Engineer: The target is molybdenum cofactor biosynthesis protein MoaD, from Actinomycetes.

Target sequence: MSLTINYYAAAKASVGQDSQELDFEALPRDGDGRVTRGAVENALIAAHPTAPAGEQPLAEVLERCSFLLDGQACPEPETEIPDGSALDVLPPFAGG

Starting minibinder: MSREEFERRALEEWARILRELRRRYGKRVFRDLYRILKRFFGEGLSEEFRRRFRRLIRELERAP

Predicted complex (target, then binder):
């Protein structure tokens, strides 16, 4: 099945689109056979290596983002991502 | 750009994001969102920004 990724703010700007689907079966697994949030992040970076002119690269933006997995907090990169789920990529807060 | 202007733009952007999240997941999304957001409240954000952000979330939690 597909994994749905929803982008917001700086992450949306870095990718140039609101959302995408990833082929879940193509994602790498860890030693327990699970797809982690970290693996998903790396797949997104590989899919979007170059940001549009004037925007930060996705790799830099993701370091500061927060994530929701099906509307629930997903704070750890080791968190398992189930097939068919949705991941929301939320921007960092503004800071001076 | 001043810090005040930067924070004002950030609040406007977050208002749009929070409304979309509420629409997609319902008001319960804000309970989990507070867990994520508590990590960031100490990152040099003004007290005014924090108050306005919390007010925005409370308003969206109470909306019909």
């Amino acid at each position: 099945m597909s994994l749905t990724i929803n982008y917001y703010a700086a992450a949306k700007a870095s990718v140039g689109q609101d959302s995408q689907e990833l082929d879940f079966e193509a994602l790498p697994r860890d030693g327990d056979g699970r797809v982690t949030r970290g693996a998903v992040e790396n797949a997104l970076i590989a899919a979007h290596p170059t940001a549009p002119a004037g925007e930060q690269p996705l790799a830099e933006v993701l370091e500061r983002c927060s994530f929701l997995l099906d509307g629930q907090a997903c704070p750890e990169p080791e968190t398992e991502i189930p097939d068919g789920s949705a991941l929301d990529v939320l921007p960092p807060f503004a800071g001076g | 750009m001043s810090r005040e202007e930067f924070e004002r733009r950030a609040l406007e952007e977050w208002a749009r994001i929070l409304r979309e999240l509420r629409r997609r997941y319902g008001k319960r999304v804000f309970r989990d969102l507070y867990r994520i957001l508590k990590r960031f409240f100490g990152e040099g954000l003004s007290e005014e920004f924090r108050r306005r952000f919390r007010r925005l979330i409370r308003e969206l939690e109470r909306a019909p």

Analyst: Every structure and binding outcome here is predicted rather than measured.

Engineer: The first trial is p.Leu21Phe/p.Phe40Glu. The binder's Leu21, in helix 1, touches the target's Leu68, Asp88 and Leu90, and its Phe40, in helix 2, touches target Phe93. What happens?

Analyst: It ranks worse than the start, which remains the reference, the design to beat. Phe21 adds target Tyr8 and Glu40 adds target Pro92, but binder Trp14 and Ile17 lose target Pro91. The larger ring may prop helix 1 away.

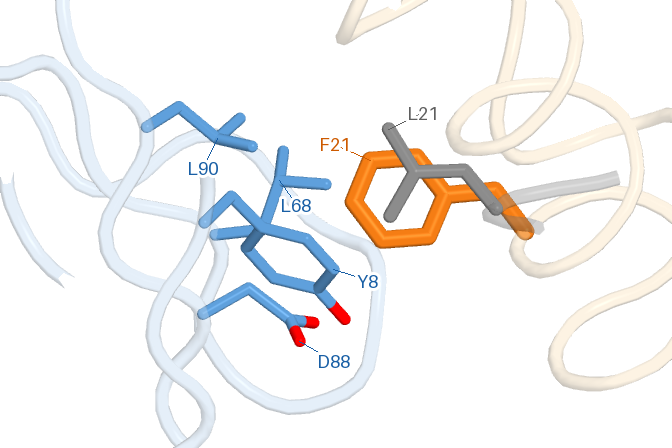
Mutation p.Leu21Phe, old side chain gray and new orange, with target Tyr8, Leu68, Asp88 and Leu90 in blue. Each close-up shows one of several predicted models, with close polar atoms joined by dashes; only those that persist from model to model count as bonds in the text.

Engineer: What about p.Trp14Met/p.Val29Tyr/p.Glu43Tyr? Trp14 lies against target Pro91 and Phe93, Val29 meets target Gly71, and Glu43 has no lasting contact.

Analyst: Binding is far less likely, by the model, which cannot place the binder reliably. No single mutation can be blamed.

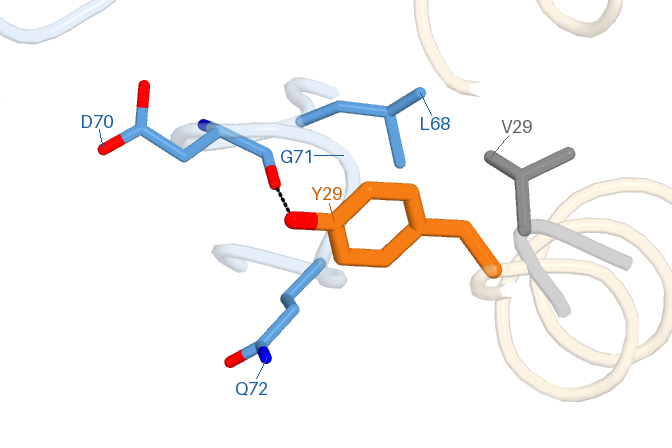
Mutation p.Val29Tyr with target Leu68, Asp70, Gly71 and Gln72.

Engineer: And p.Asp32Ser/p.Leu37Ala, in helix 2? Asp32 touches target Gln72 and Ala73, hydrogen-bonding to the latter's backbone, while Leu37 rests on target Phe93.

Analyst: Predicted affinity is about unchanged. Ser32 bonds to the backbone of target Gly71 instead, and Ala37 still reaches Phe93. Binder Ile36 gains target Ser66 and Phe93, perhaps offsetting the smaller side chains.

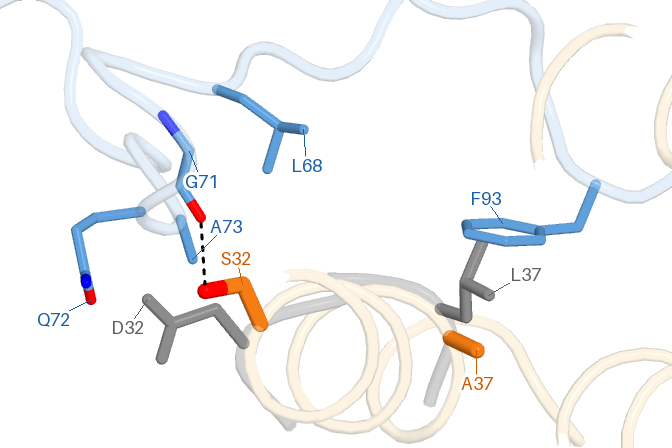
Mutations p.Asp32Ser/p.Leu37Ala with target Leu68, Gly71, Gln72, Ala73 and Phe93.

Engineer: How does p.Asp32His/p.Leu37Trp fare at those same contacts?

Analyst: It ranks about level with the reference. His32 keeps the bond to target Ala73 and Trp37 stays on target Phe93, so there seems to be room for both rings.

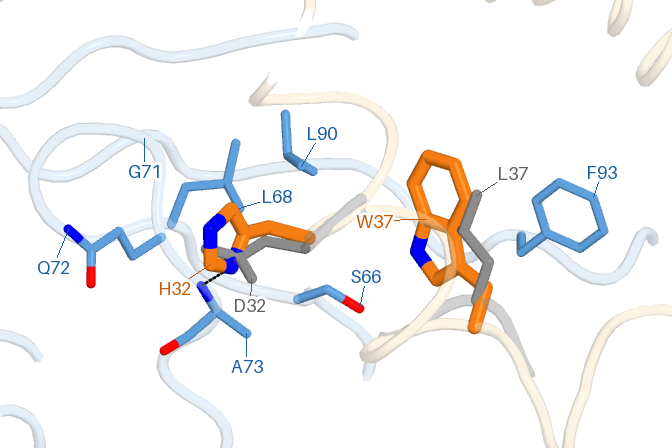
Mutations p.Asp32His/p.Leu37Trp with target Leu68, Gln72, Ala73 and Phe93.

Engineer: Next is p.Ile17Asn/p.Arg24Lys/p.Val29Leu. Ile17 touches target Tyr8 and Pro91, Arg24 hydrogen-bonds to Tyr8 and forms a salt bridge with target Asp88, and Val29 sits on Gly71.

Analyst: Predicted affinity is far lower. Lys24 keeps both polar interactions, but Asn17 loses Pro91, Leu29 shifts to target Leu68, and binder Leu21 loses target Leu68 and Leu90. Disrupted hydrophobic packing is the likely cause.

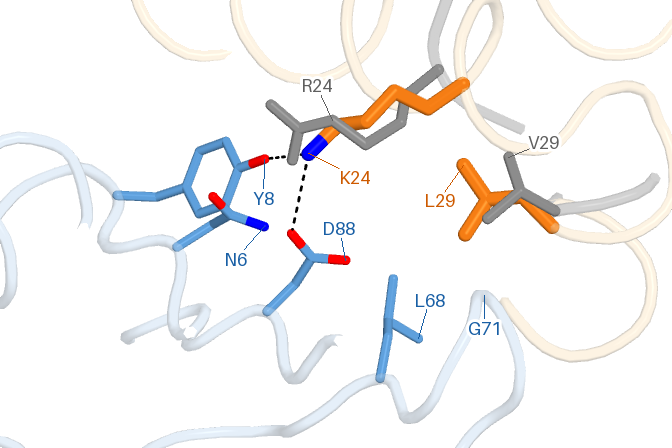
Mutations p.Arg24Lys/p.Val29Leu with target Asn6, Tyr8, Leu68, Gly71 and Asp88.

Engineer: What of p.Leu21Phe/p.Val29Leu, replacing the leucine on the target's strands and the valine on its Gly71?

Analyst: That ranks far worse, with no trustworthy bound structure. Both side chains grow, possibly overfilling a close fit.

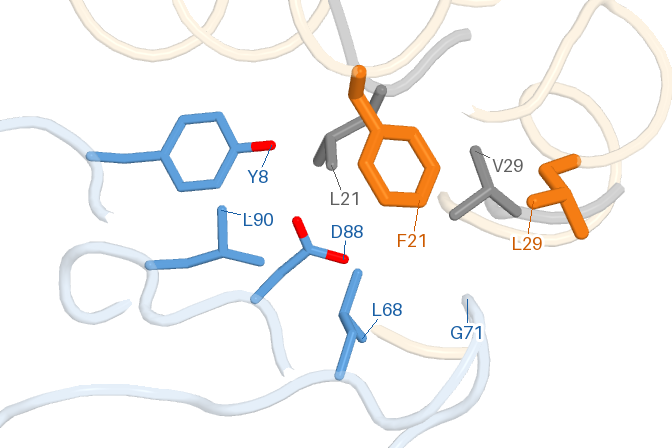
Mutations p.Leu21Phe/p.Val29Leu with target Tyr8, Leu68, Gly71, Asp88 and Leu90.

Engineer: And p.Glu20Tyr/p.Leu21Asn/p.Asp32Leu? Glu20 grazes target Tyr8, Leu21 covers target Leu68 and Leu90, and Asp32 bonds to target Ala73.

Analyst: This is predicted to weaken binding greatly, and the binder's placement becomes uncertain. Asparagine may suit the leucine patch poorly, and a leucine side chain at 32 cannot hydrogen-bond.

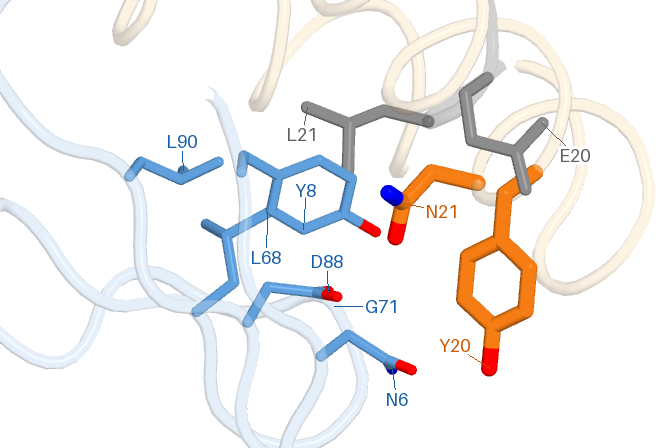
Mutations p.Glu20Tyr/p.Leu21Asn with target Tyr8, Leu68, Asp88 and Leu90.

Engineer: How about p.Glu13Phe/p.Leu21Phe/p.Gly44Ser? Glu13 touches target Ala9, Leu21 sits on the leucine patch, and Gly44, in a binder loop, brushes target Gly96.

Analyst: Predicted affinity decreases sharply. Phe13 keeps Ala9, Ser44 has no stable contact, and Phe21 adds target Tyr8. As in the first trial, binder Trp14 and Ile17 lose target Pro91, which casts suspicion on Phe21 without isolating it.

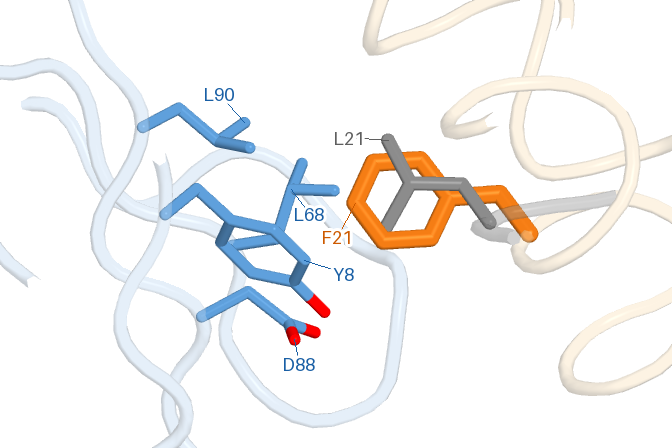
Mutation p.Leu21Phe with target Tyr8, Leu68, Asp88 and Leu90.

Engineer: And p.Glu13Ile/p.Asp32Ser, where Glu13 meets target Ala9 and Asp32 meets target Gln72 and Ala73?

Analyst: It ranks better and becomes the reference. Ile13 only skims Ala9, while Ser32 hydrogen-bonds to Gln72 and the backbone of target Gly71. Serine seems to fit this loop, but brought no gain alongside Ala37, so the credit stays with the pair.

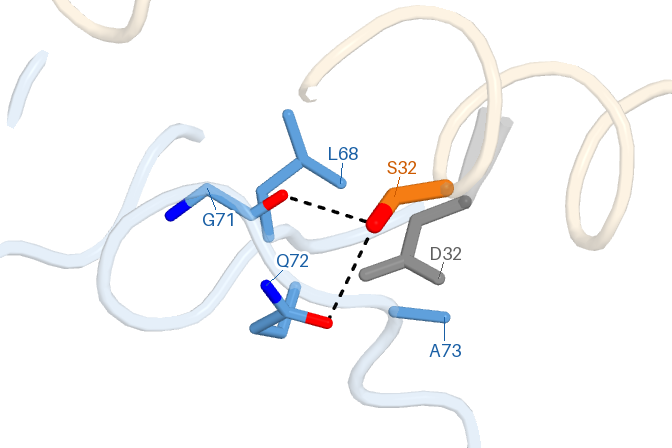
Mutation p.Asp32Ser with target Leu68, Gly71, Gln72 and Ala73.

Engineer: Next is p.Tyr34Arg/p.Phe40Glu/p.Arg50Ala. Of these, only Phe40 consistently touches the target, at Phe93.

Analyst: Predicted affinity increases, and all three carry forward. Glu40 still touches Phe93, which gains binder Ile36 and loses binder Phe41. Binder Arg39 reaches target Pro75, while Ser32 loses its bond to Gln72. These mixed changes don't clearly explain the gain.

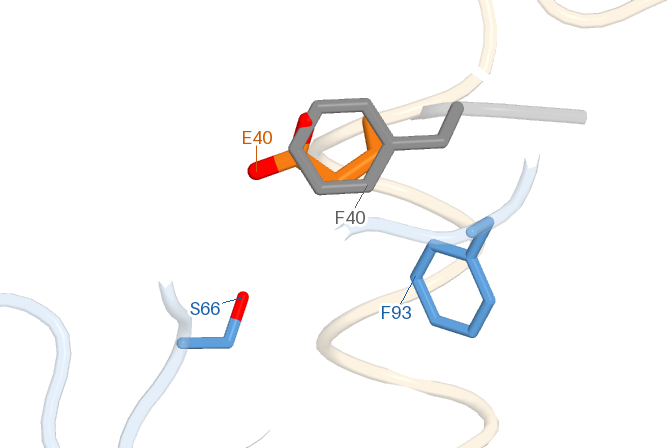
Mutation p.Phe40Glu with target Ser66 and Phe93.

Engineer: What about p.Leu11Phe/p.Leu37Ala? Leu11, in helix 1, has no regular target partner, and Leu37 touches target Phe93.

Analyst: It is less likely to bind, by the model. Phe11 finds no partner either and Ala37 keeps Phe93, but binder Phe49 loses it. The packing around that target ring may loosen.

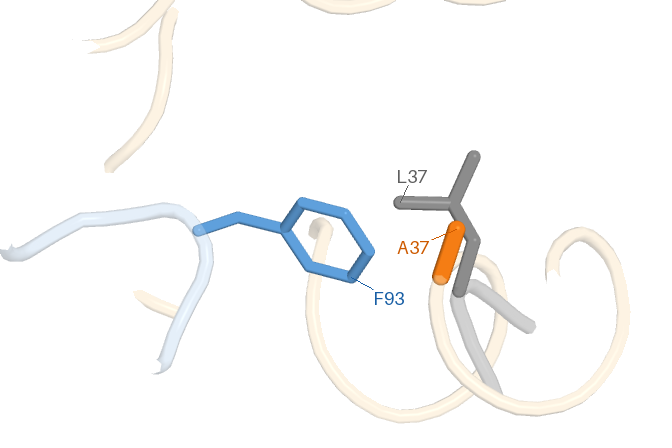
Mutation p.Leu37Ala with target Phe93.

Engineer: And p.Trp14Met/p.Glu47Pro? Trp14 now spans target Leu90, Pro91 and Phe93, while Glu47, in helix 3, lacks a persistent contact.

Analyst: Predicted affinity is lower. Met14 retains only Phe93, probably because it lacks tryptophan's broad face. Pro47 stays off the target but could disturb its own helix.

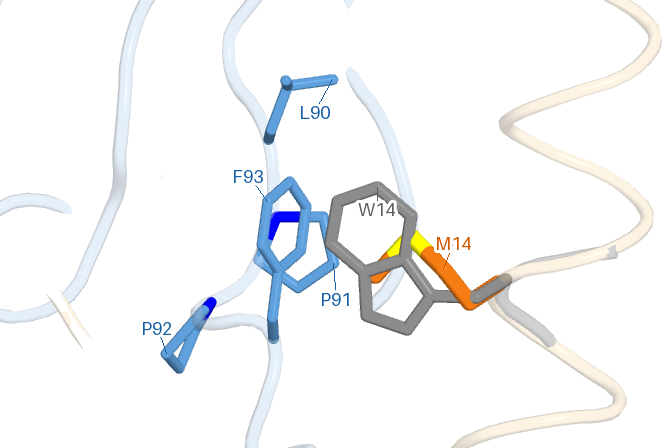
Mutation p.Trp14Met with target Leu90, Pro91, Pro92 and Phe93.

Engineer: How does p.Lys38Leu/p.Phe53Met fare? Lys38 has no stable target contact, and Phe53 reaches target Phe93 from helix 3.

Analyst: The pair is predicted to strengthen binding and joins the reference. Leu38 remains off the interface and Met53 keeps Phe93. Binder Glu40 gains target Pro92 and a hydrogen bond to Phe93's backbone, while Arg39 leaves target Pro75. Flexible methionine may let the target loop settle, though Leu38 could also contribute.

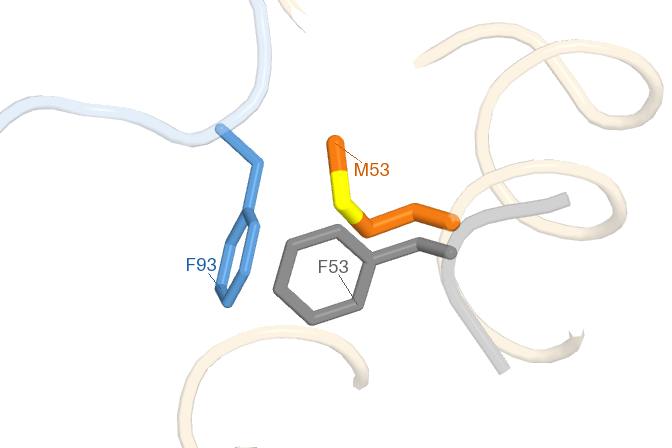
Mutation p.Phe53Met with target Phe93.

Engineer: What of p.Arg24Trp/p.Ser32Trp? Arg24 engages target Asn6, Tyr8 and Asp88, and Ser32 now bonds to the backbones of target Gly71 and Ala73.

Analyst: It ranks far worse, and no dependable binding arrangement emerges. Tryptophan cannot replace the salt bridge, and two bulky rings may crowd these polar sites.

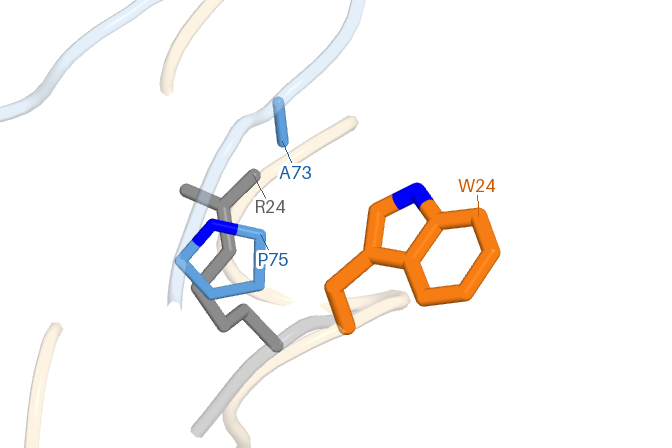
Mutation p.Arg24Trp, with the old binder overlaid on the new pose, and target Ala73 and Pro75.

Engineer: And p.Ser32Tyr/p.Glu40Met? Ser32 holds those same backbones, and Glu40 that of target Phe93.

Analyst: Predicted affinity is much lower. Tyr32 still touches target Gln72 and Ala73, and Met40 target Pro92 and Phe93, but the backbone bonds vanish, as does binder Arg28's to target Asp70. Packing alone apparently cannot replace them.

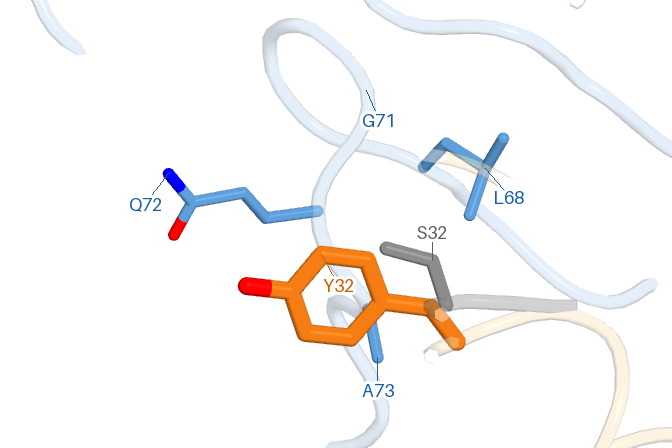
Mutation p.Ser32Tyr with target Leu68, Gly71, Gln72 and Ala73.

Engineer: Next is p.Leu11Phe/p.Trp14Met/p.Phe49Tyr. Leu11 is off the interface, Trp14 covers target Leu90, Pro91 and Phe93 and bonds to Pro92's backbone, and Phe49 touches target Phe93 and Ala94.

Analyst: By the model, binding is much less likely. Met14 keeps only Phe93, and neither Phe11 nor Tyr49 holds a target contact. Lost aromatic cover on the target loop is a plausible cause.

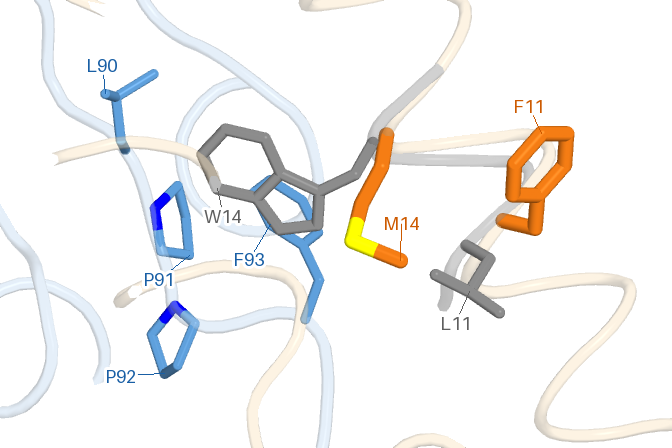
Mutations p.Leu11Phe/p.Trp14Met with target Leu90, Pro91, Pro92 and Phe93.

Engineer: And p.Trp14Met/p.Leu37Ala, with Trp14 on that same stretch and Leu37 on target Phe93?

Analyst: Predicted affinity decreases greatly. Both replacements touch only Phe93, and binder Phe49 loses it, although binder Leu33 moves in. Shrinking two side chains probably leaves that ring poorly enclosed.

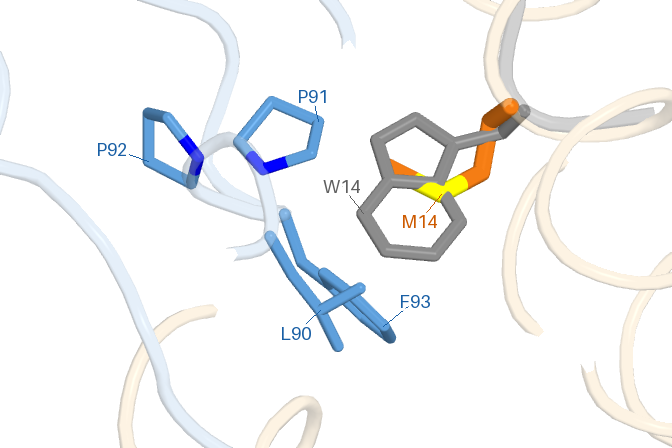
Mutation p.Trp14Met with target Leu90, Pro91, Pro92 and Phe93.

Engineer: Which design is best overall?

Analyst: The one carrying p.Glu13Ile/p.Asp32Ser/p.Tyr34Arg/p.Lys38Leu/p.Phe40Glu/p.Arg50Ala/p.Phe53Met. It ranks far better than the start, and its interface is confidently predicted.

Final sequence: MSREEFERRALEIWARILRELRRRYGKRVFRSLRRILLREFGEGLSEEFARRMRRLIRELERAP

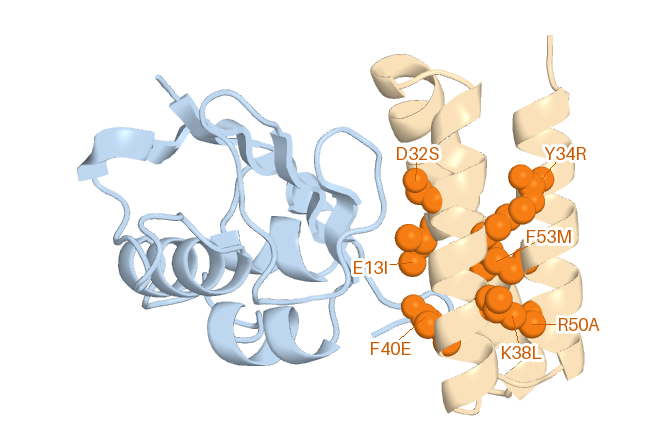
The final complex, target pale blue and binder pale orange, with side chains that differ from the start as orange spheres.

Engineer: What does this target want from a binder?

Analyst: The predictions favor a hydrophobic pocket around target Phe93, built from binder Trp14, Ile36, Leu37, Phe49, Met53 and Ile57. Beside it, they favor modest aliphatic side chains: Ile17 on target Tyr8 and Pro91, Leu21 on target Leu68 and Leu90, and Val29 on target Gly71.

They also favor polar anchors. Binder Arg24 and Tyr25 hold target Asp88, while binder Arg28, Ser32 and Glu40 hydrogen-bond to the backbone of the target's loops.

They disfavor methionine at binder position 14, phenylalanine or asparagine at 21, larger residues at 29, and trading those anchors for hydrophobic bulk. Since every trial combines mutations, these preferences for single positions remain inferences.